The target, 50S ribosomal protein L18e from the Asgard group (possibly a single domain of it): MIKPLKSTNPLKHDLLIKLWSTKRRSWRTVAKKLSKSKKESIRVNLSKINKLTKENDIIVVPGKILGDGNLDHKLTLAAFSFSETTRNKLLQNKIKILTIEELLESNPKGSKIKIIT

The starting nanobody: QVQLVESGGGVVQPGRSLRLSCAASGSDIDIYAQGWYRQAPGKQRELVASIIIPLGVTNYADSVKGRFTISRDNSKNTMYLQMNSLKPEDTAVYYCYAVADRSGRPSPGNLRYYWGQGTQVTVSS

A model of the two together, with the target as the first chain:
């Protein structure tokens, strides 16, 4: 049985502080949704993302992206974590993937981000 | 500048309680998080508890969960650590900290960590 790859949970607290400190409504919304308990944490499959997005969208999932489904268009996709199979599928399809912290560093104002939950 | 003043440390027997306080002061400062680290002799400093302000999200080290409670009194600008069921392994210097930036200038890159002087907690028979 293959053990799942652990997310960078020790950094979640620091990320929440950074998101909140932007004072931007978009990033503070991401912080609130990411702060939910483990049992209430957000998990989103690729199929839902595909339905709700268009080419060149900048997408933030404040949680984990799961691998069910596919994306039929190019976009920028940020999440707290990806399953390993999902990460590999997205990289093979040349989809730009980021952590939330990476997107925050490049877009601190949160311009044009779409939050999917 | 944020100034942090700790109090409440001391020597107690195992099973007893202590309450640490950390009063924060400073002008034109937004505080986004506060918490406690501890350092036992010969060990690295470790996180004990933290709280994100104003979200109220708390985080605890596994070794203190269920025994320690972090809280904040916004009217006094003071953070507390209630330490119940103290054990000898809780013996350490406890440091409060705050994460802050200057008000009115939102920037993730301007976050600063501020530290108190430390207060000794000793749990022994």
């Amino acid at each position: 049985m293959i053990k799942p790859l652990k997310s960078t949970n020790p950094l979640k607290h620091d990320l929440l502080i950074k998101l909140w400190s932007t004072k931007r409504r978009s990033w503070r919304t991401v912080a609130k949704k990411l702060s939910k308990s483990k049992k209430e944490s957000i998990r989103v499959n690729l199929s839902k993302i595909n339905k709700l997005t268009k080419e060149n969208d900048i997408i933030v999932v404040p949680g984990k992206i799961l691998g069910d489904g596919n994306l039929d268009h190019k976009l920028t996709l940020a999440a707290f974590s990806f399953s390993e199979t999902t990460r590999n599928k997205l990289l093979q399809n040349k989809i730009k993937i980021l952590t939330i912290e990476e997107l925050l560093e490049s877009n601190p104002k949160g311009s044009k981000i779409k939050i999917i939950t | 500048q944020v100034q942090l003043v700790e109090s409440g440390g001391g020597v107690v027997q195992p099973g007893r309680s202590l309450r640490l306080s950390c009063a924060a002061s400073g002008s034109d400062i937004d505080i986004y998080a506060q918490g406690w680290y501890r350092q036992a002799p010969g060990k690295q400093r470790e996180l004990v508890a933290s709280i994100i302000i104003p979200l109220g999200v708390t985080n605890y080290a596994d070794s203190v969960k269920g025994r320690f409670t972090i809280s904040r009194d916004n009217s006094k600008n003071t953070m507390y650590l209630q330490m119940n069921s103290l054990k000898p392994e809780d013996t350490a210097v406890y440091y409060c900290y705050a994460v802050a930036d200057r008000s009115g200038r939102p920037s993730p890159g301007n976050l600063r960590y501020y530290w108190g002087q430390g207060t000794q907690v000793t749990v022994s028979s």

The starting site centers on a target helix bearing H13, L16, I17, K18, W20 and S21. The binder's CDR2 meets H13, L16, I17 and W20, while CDR1 covers I17, W20 and S21 and forms a salt bridge with target K23. CDR3 reaches I17, K18, S21 and T22.

All structures and mutation effects here come from computation, and none is measured. Numbering is sequential along each chain, not by an antibody scheme. Mutations are always in the binder, and each candidate is built on and compared with the incumbent, the best design so far.

## Candidate 1: V99Y

Binder V99, in CDR3, rests against target I17. With tyrosine there, the candidate is predicted to bind worse, and the starting design stays. No reliable pose emerges, so the cause is uncertain, but an aromatic ring may be too large for the space beside I17.

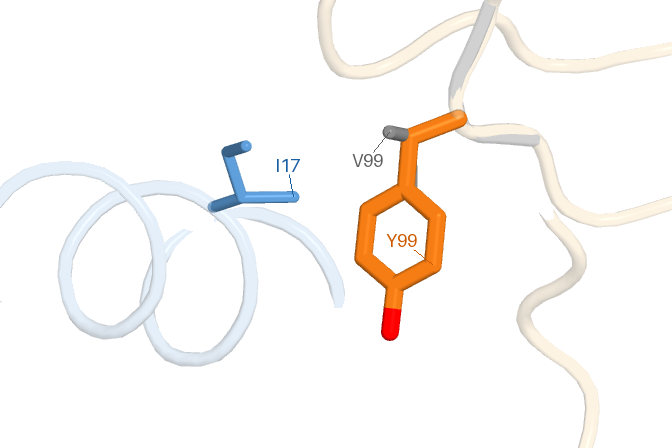
V99Y laid onto the earlier pose near target I17, with the old side chain in gray, the new one in orange and the target in blue. In every panel, a dashed line is a polar contact in that particular model; the text follows the consensus of the predictions, so the two can differ.

## Candidate 2: Y32S, S50T, Y113R

In CDR1, Y32 lies against target W20 and S21. S50 in CDR2 hydrogen-bonds to target H13, and Y113 in CDR3 grazes target D14. Predicted binding is reduced, and the complex cannot be placed with confidence. Removing the ring beside W20 is a plausible cost, though it cannot be separated from the other mutations.

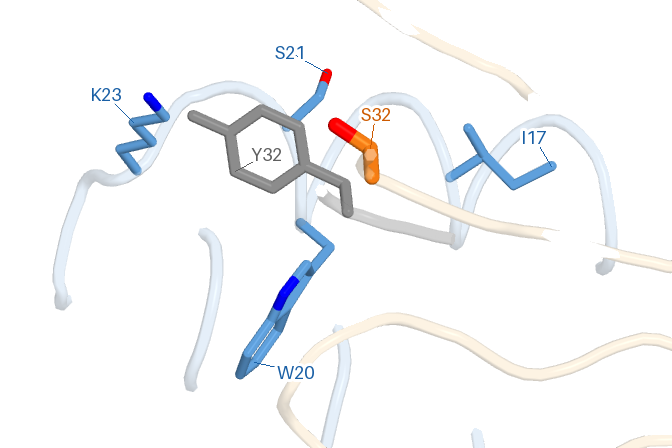
Y32S with target I17, W20, S21 and K23.

## Candidate 3: L55S

L55 in CDR2 leans on target W20. Serine here is predicted to be damaging and leaves the pose unresolved. A small polar side chain probably cannot replace leucine's hydrophobic contact with the tryptophan ring.

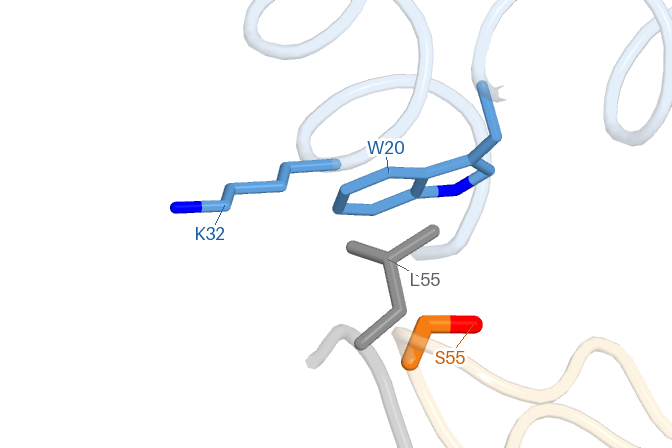
L55S with target W20 and K32.

## Candidate 4: L55P

The same leucine beside target W20 becomes proline. This is predicted to diminish binding, again without a dependable pose. Proline is nonpolar, but it constrains the backbone and, like serine, is short. Both results suggest that this position needs reach.

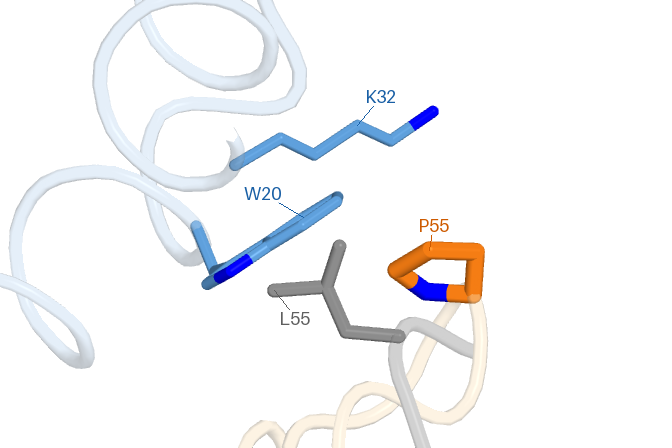
L55P with target W20 and K32.

## Candidate 5: Y32W, I52L, L55F

Binder Y32 and L55 both touch target W20, and I52 in CDR2 sits against target H13, L16 and I17. The candidate is predicted to bind worse, and its placement is uncertain. Every replacement keeps a hydrophobic surface, so shape may be the problem: larger rings and altered branching could crowd the helix.

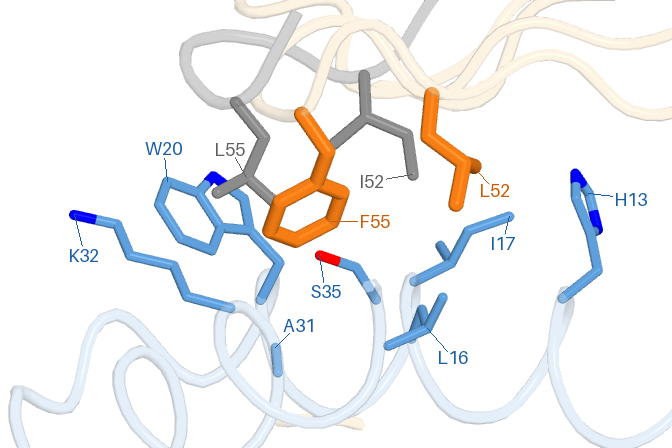
L55F and I52L with target H13, L16, I17, W20, A31, K32 and S35.

## Candidate 6: Y32H, P54T, L55F

Y32, L55 and the CDR2 proline P54 all contact target W20. Changing them together is predicted to be damaging, and no trustworthy pose is found. Histidine and threonine make the tryptophan's surroundings more polar, which may be unfavorable, but no single mutation can be blamed.

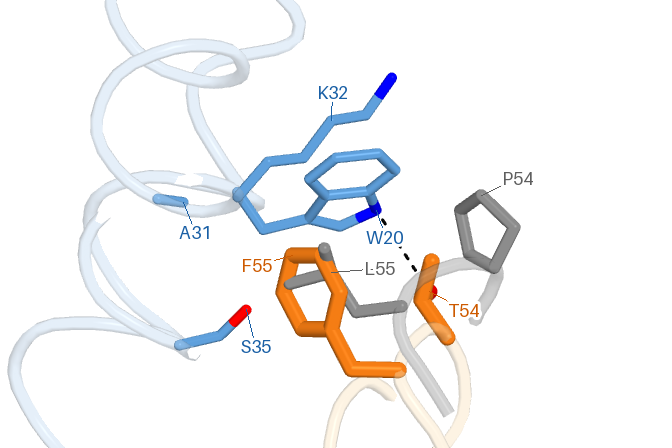
L55F and P54T with target W20, A31, K32 and S35.

## Candidate 7: Y32N, V57N, P106T

Besides Y32's contact with target W20 and S21, these positions are peripheral: V57 in CDR2 brushes target H13, L16 and S35, and P106 in CDR3 brushes target S21, T22 and K23. Predicted binding is reduced, with no settled pose, so the starting design remains the incumbent. Losing the tyrosine may matter most, although it never changes alone.

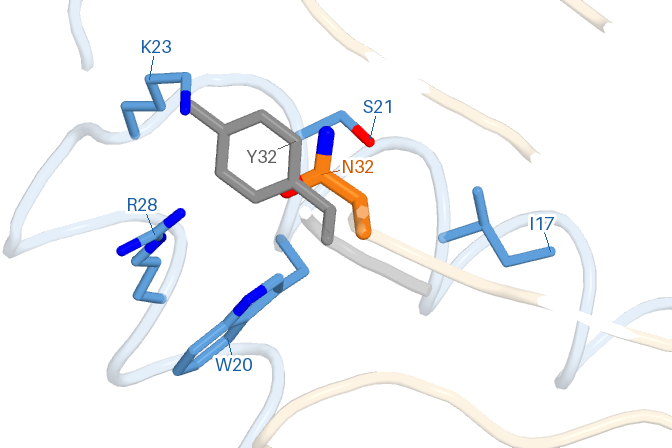
Y32N with target I17, W20, S21, K23 and R28.

## Candidate 8: I51L

I51, in CDR2, makes only glancing contact with target H13. Leucine is predicted to boost binding greatly, and the candidate becomes the incumbent.

L51 itself has no persistent contact with the target, but binder L55 gains contacts with target L16 and A31. The effect therefore looks indirect. Moving the side-chain branch away from the backbone may let CDR2 settle so that L55 sits more deeply.

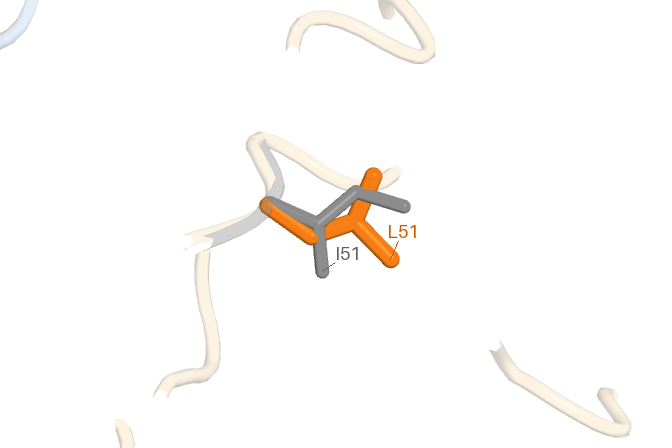
I51L, with the old binder laid onto the new pose and no target residue close enough to be drawn.

## Candidate 9: I52V, P54A, P106S

Binder I52 contacts target H13, L16 and I17, P54 contacts target W20, and P106 skims target S21 and T22. Predicted binding is improved, and all three mutations are carried forward.

V52 keeps target H13 and I17, A54 keeps W20, and S106 hydrogen-bonds to the backbone of S21. Binder L55 and V57 now reach target S35, although a salt bridge from binder D101 to target K23 is lost. Smaller side chains may let CDR2 approach more closely while the serine anchors CDR3, but the credit belongs to the set.

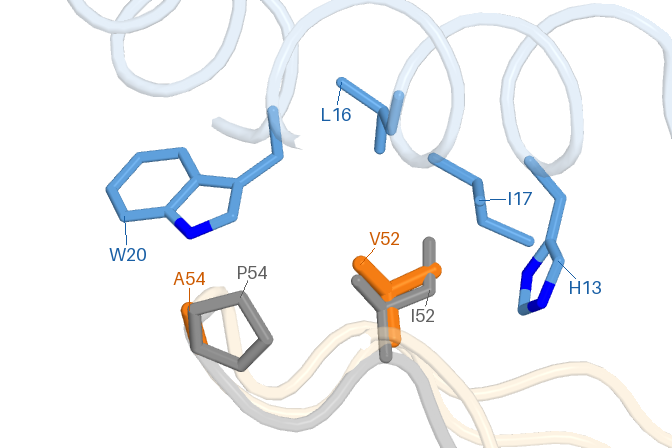
I52V and P54A with target H13, L16, I17 and W20.

## Candidate 10: S107G

S107 in CDR3 has no lasting contact with the target. Glycine is predicted to be tolerated, with no clear gain, and is not kept. G107 forms a backbone-to-backbone hydrogen bond with target S21, and binder S106 meets target K23. The serine side chain at 107 seems dispensable.

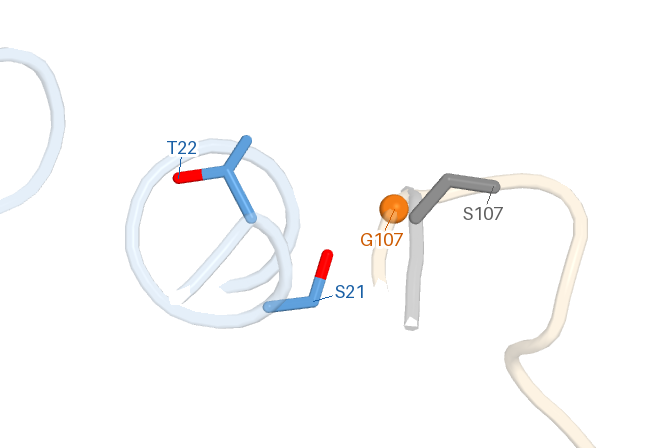
S107G with target S21 and T22.

## Candidate 11: A33Y, N59Q, Y113I

A33 in CDR1 sits against target I17. N59 in CDR2 hydrogen-bonds to target N9 and touches P10 and H13, while binder Y113 makes no consistent contact. The candidate is predicted to bind much worse and is dropped.

Y33 still meets target I17, Q59 hydrogen-bonds to target S7 and H13, and I113 grazes target M1. However, binder S50 loses its bond to H13, and V52 loses both H13 and I17. The bulky tyrosine or longer glutamine may push CDR2 away from the helix.

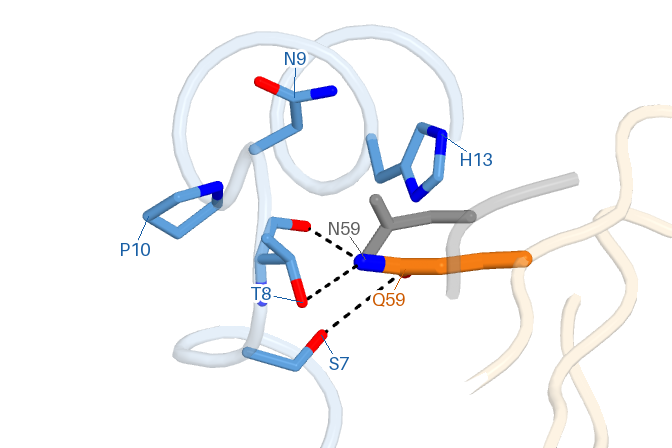
N59Q with target S7, T8, N9, P10 and H13.

## Candidate 12: S50R, A54G, L111N

Binder S50 hydrogen-bonds to target N9 and H13, A54 touches target W20, and L111 in CDR3 lies against target S21. The combination is predicted to be severely damaging, so the incumbent stands.

R50 forms a salt bridge with target D14 and a hydrogen bond to the backbone of target P10, and N111 hydrogen-bonds to S21. Yet the pose shifts: G54 hardly reaches W20, binder Y32 loses it, and L55 and V57 leave target S35. The new polar bonds apparently do not repay the lost packing.

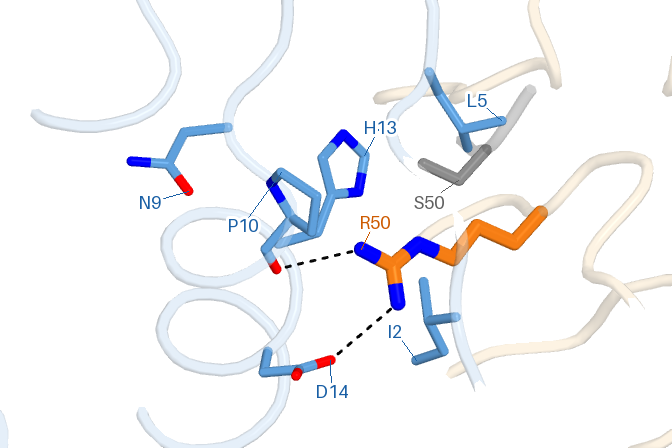
S50R with target I2, L5, N9, P10, H13 and D14.

## Candidate 13: V57Y

Binder V57 now rests against target L16 and S35. With tyrosine, predicted binding is essentially unchanged, and the incumbent stays. Y57 keeps those contacts and adds target K12 and H13, while binder V99 gains contact with target I17. There seems to be room for a ring, but the contacts do not explain why it brings no gain.

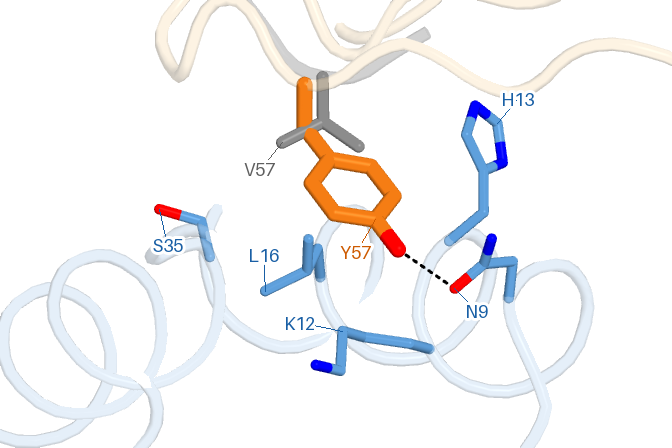
V57Y with target N9, K12, H13, L16 and S35.

## Candidate 14: D30N, R102S, L111A

D30 in CDR1 forms the salt bridge with target K23, which R102 in CDR3 only brushes. Binder L111 contacts target S21. Predicted binding is sharply reduced, and the mutations are discarded.

N30 and A111 retain only faint contact with their partners, and S102 has no stable one. Binder V57 loses target S35, and binder P108 loses target K18. The missing charge pair and the shortened leucine are both plausible causes.

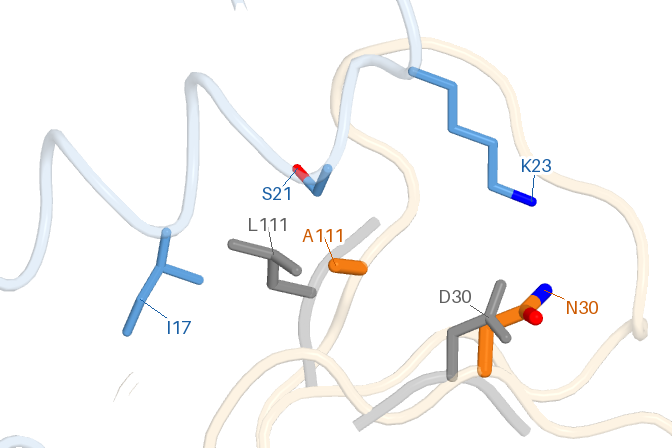
L111A and D30N with target I17, S21 and K23.

## Candidate 15: S50A, L55F, S106N

Binder S50 hydrogen-bonds to target N9 and H13, and S106 to the backbone of target S21. Binder L55 nestles among target L16, W20, A31, K32 and S35. The candidate is predicted to bind worse and is set aside.

F55 keeps the leucine's partners, but both serines' hydrogen bonds disappear, and binder V57 loses target S35. The lost bonds are the likelier explanation, though phenylalanine may also nudge the loop.

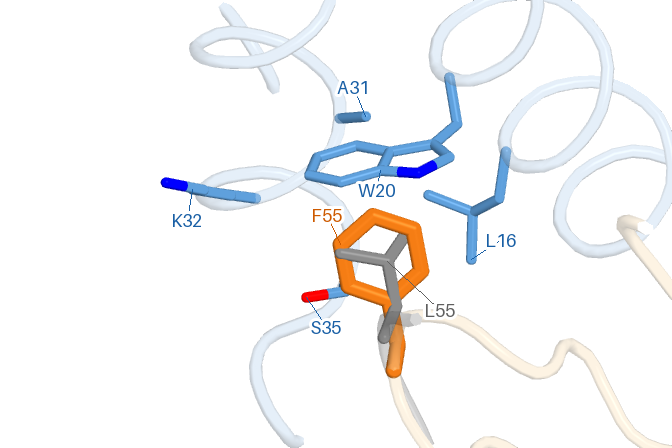
L55F with target L16, W20, A31, K32 and S35.

## Candidate 16: V57Y, D101G, S103K

Binder V57 contacts target L16 and S35. In CDR3, D101 lightly touches target S21 and K23, and S103 lightly touches K23. Together the mutations are predicted to be advantageous, and this candidate becomes the incumbent.

Y57 again spans target K12, H13, L16 and S35, and binder V99 meets target I17. G101 has no regular contact and K103 only skims K23, but binder S106 now lies against target T22 and hydrogen-bonds to its backbone. Since V57Y alone is neutral, the gain probably needs one or both CDR3 mutations, which may help the loop settle.

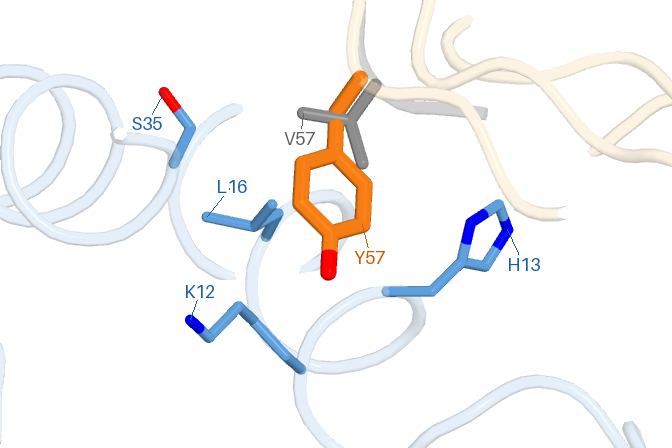
V57Y with target K12, H13, L16 and S35.

## Candidate 17: R105L, S107G, N110Y

In CDR3, R105 grazes target S21 and K23, S107 now shares a backbone hydrogen bond with S21, and N110 has no sustained contact. Predicted binding is about the same, and the incumbent is retained.

G107 preserves the backbone bond, L105 adds one from its own backbone to target K23, and Y110 stays clear of the target. Meanwhile, binder L47, S50 and N59 lose interactions around target N9 and P10. The gains and losses may cancel.

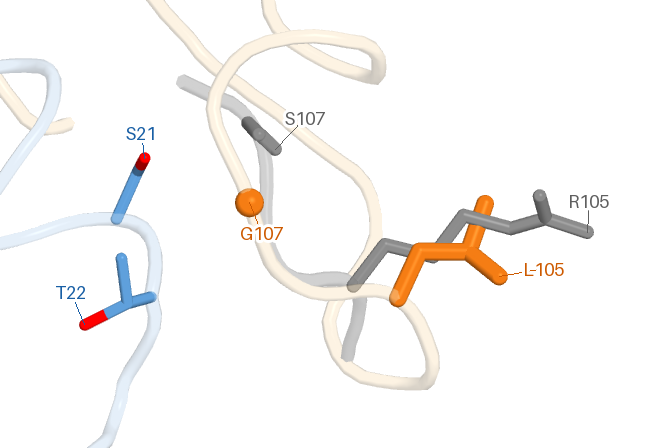
S107G and R105L with target S21 and T22.

## Candidate 18: S50K, L55A, Y57F

Binder S50 hydrogen-bonds to target N9 and touches H13. L55 and Y57 together cover target K12, H13, L16, W20, A31, K32 and S35. The mutations are predicted to diminish binding greatly, and none is kept.

No credible pose remains to inspect. Alanine at 55 echoes the earlier short replacements, and lysine at 50, like arginine, may be too long, but their effects cannot be separated from each other or from Y57F.

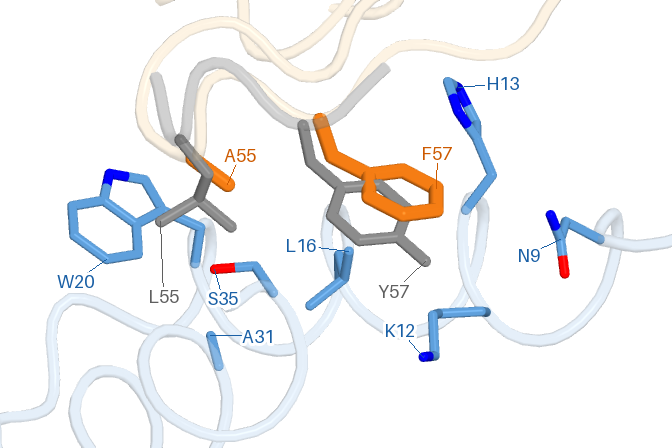
Y57F and L55A with target N9, K12, H13, L16, W20, A31 and S35.

## The design and the site

The best design is candidate 16, which carries I51L, I52V, P54A, V57Y, D101G, S103K and P106S: QVQLVESGGGVVQPGRSLRLSCAASGSDIDIYAQGWYRQAPGKQRELVASLVIALGYTNYADSVKGRFTISRDNSKNTMYLQMNSLKPEDTAVYYCYAVAGRKGRSSPGNLRYYWGQGTQVTVSS

It is predicted to bind far better than the start, with a confidently modelled interface.

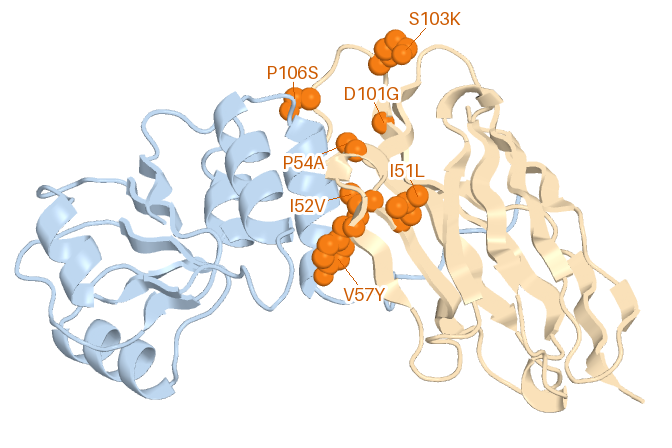
The whole final complex, with the target in pale blue, the binder in pale orange and side chains that differ from the start as orange spheres.

The predictions favor close hydrophobic cover of target L16, I17 and W20. Binder position 55 suits leucine, which also reaches target A31, K32 and S35, and leucine at 51 appears to support it indirectly. Compact residues fit at 33, 52 and 99 around I17, and alanine at 54 joins tyrosine at 32 against W20. Position 57 accepts valine or tyrosine. Binder P108 and L111 cover target K18 and its neighbors, while binder R45, Y113 and W115 meet the target's N-terminal loop.

At the edges, the modelled interface favors serine at 50 and asparagine at 59 near target N9, P10 and H13, aspartate at 30 opposite target K23, and serine at 106 bonding to the backbone around target S21 and T22. Position 107 appears to need only its backbone.

The clearest things to avoid, as single mutations show, are serine or proline at 55 and tyrosine at 99. Combined mutations also warn, less directly, against bulk at 33, long charged residues at 50, and replacing D30, Y32 or L111. New polar bonds are not predicted to help when they come at the expense of packing along the helix.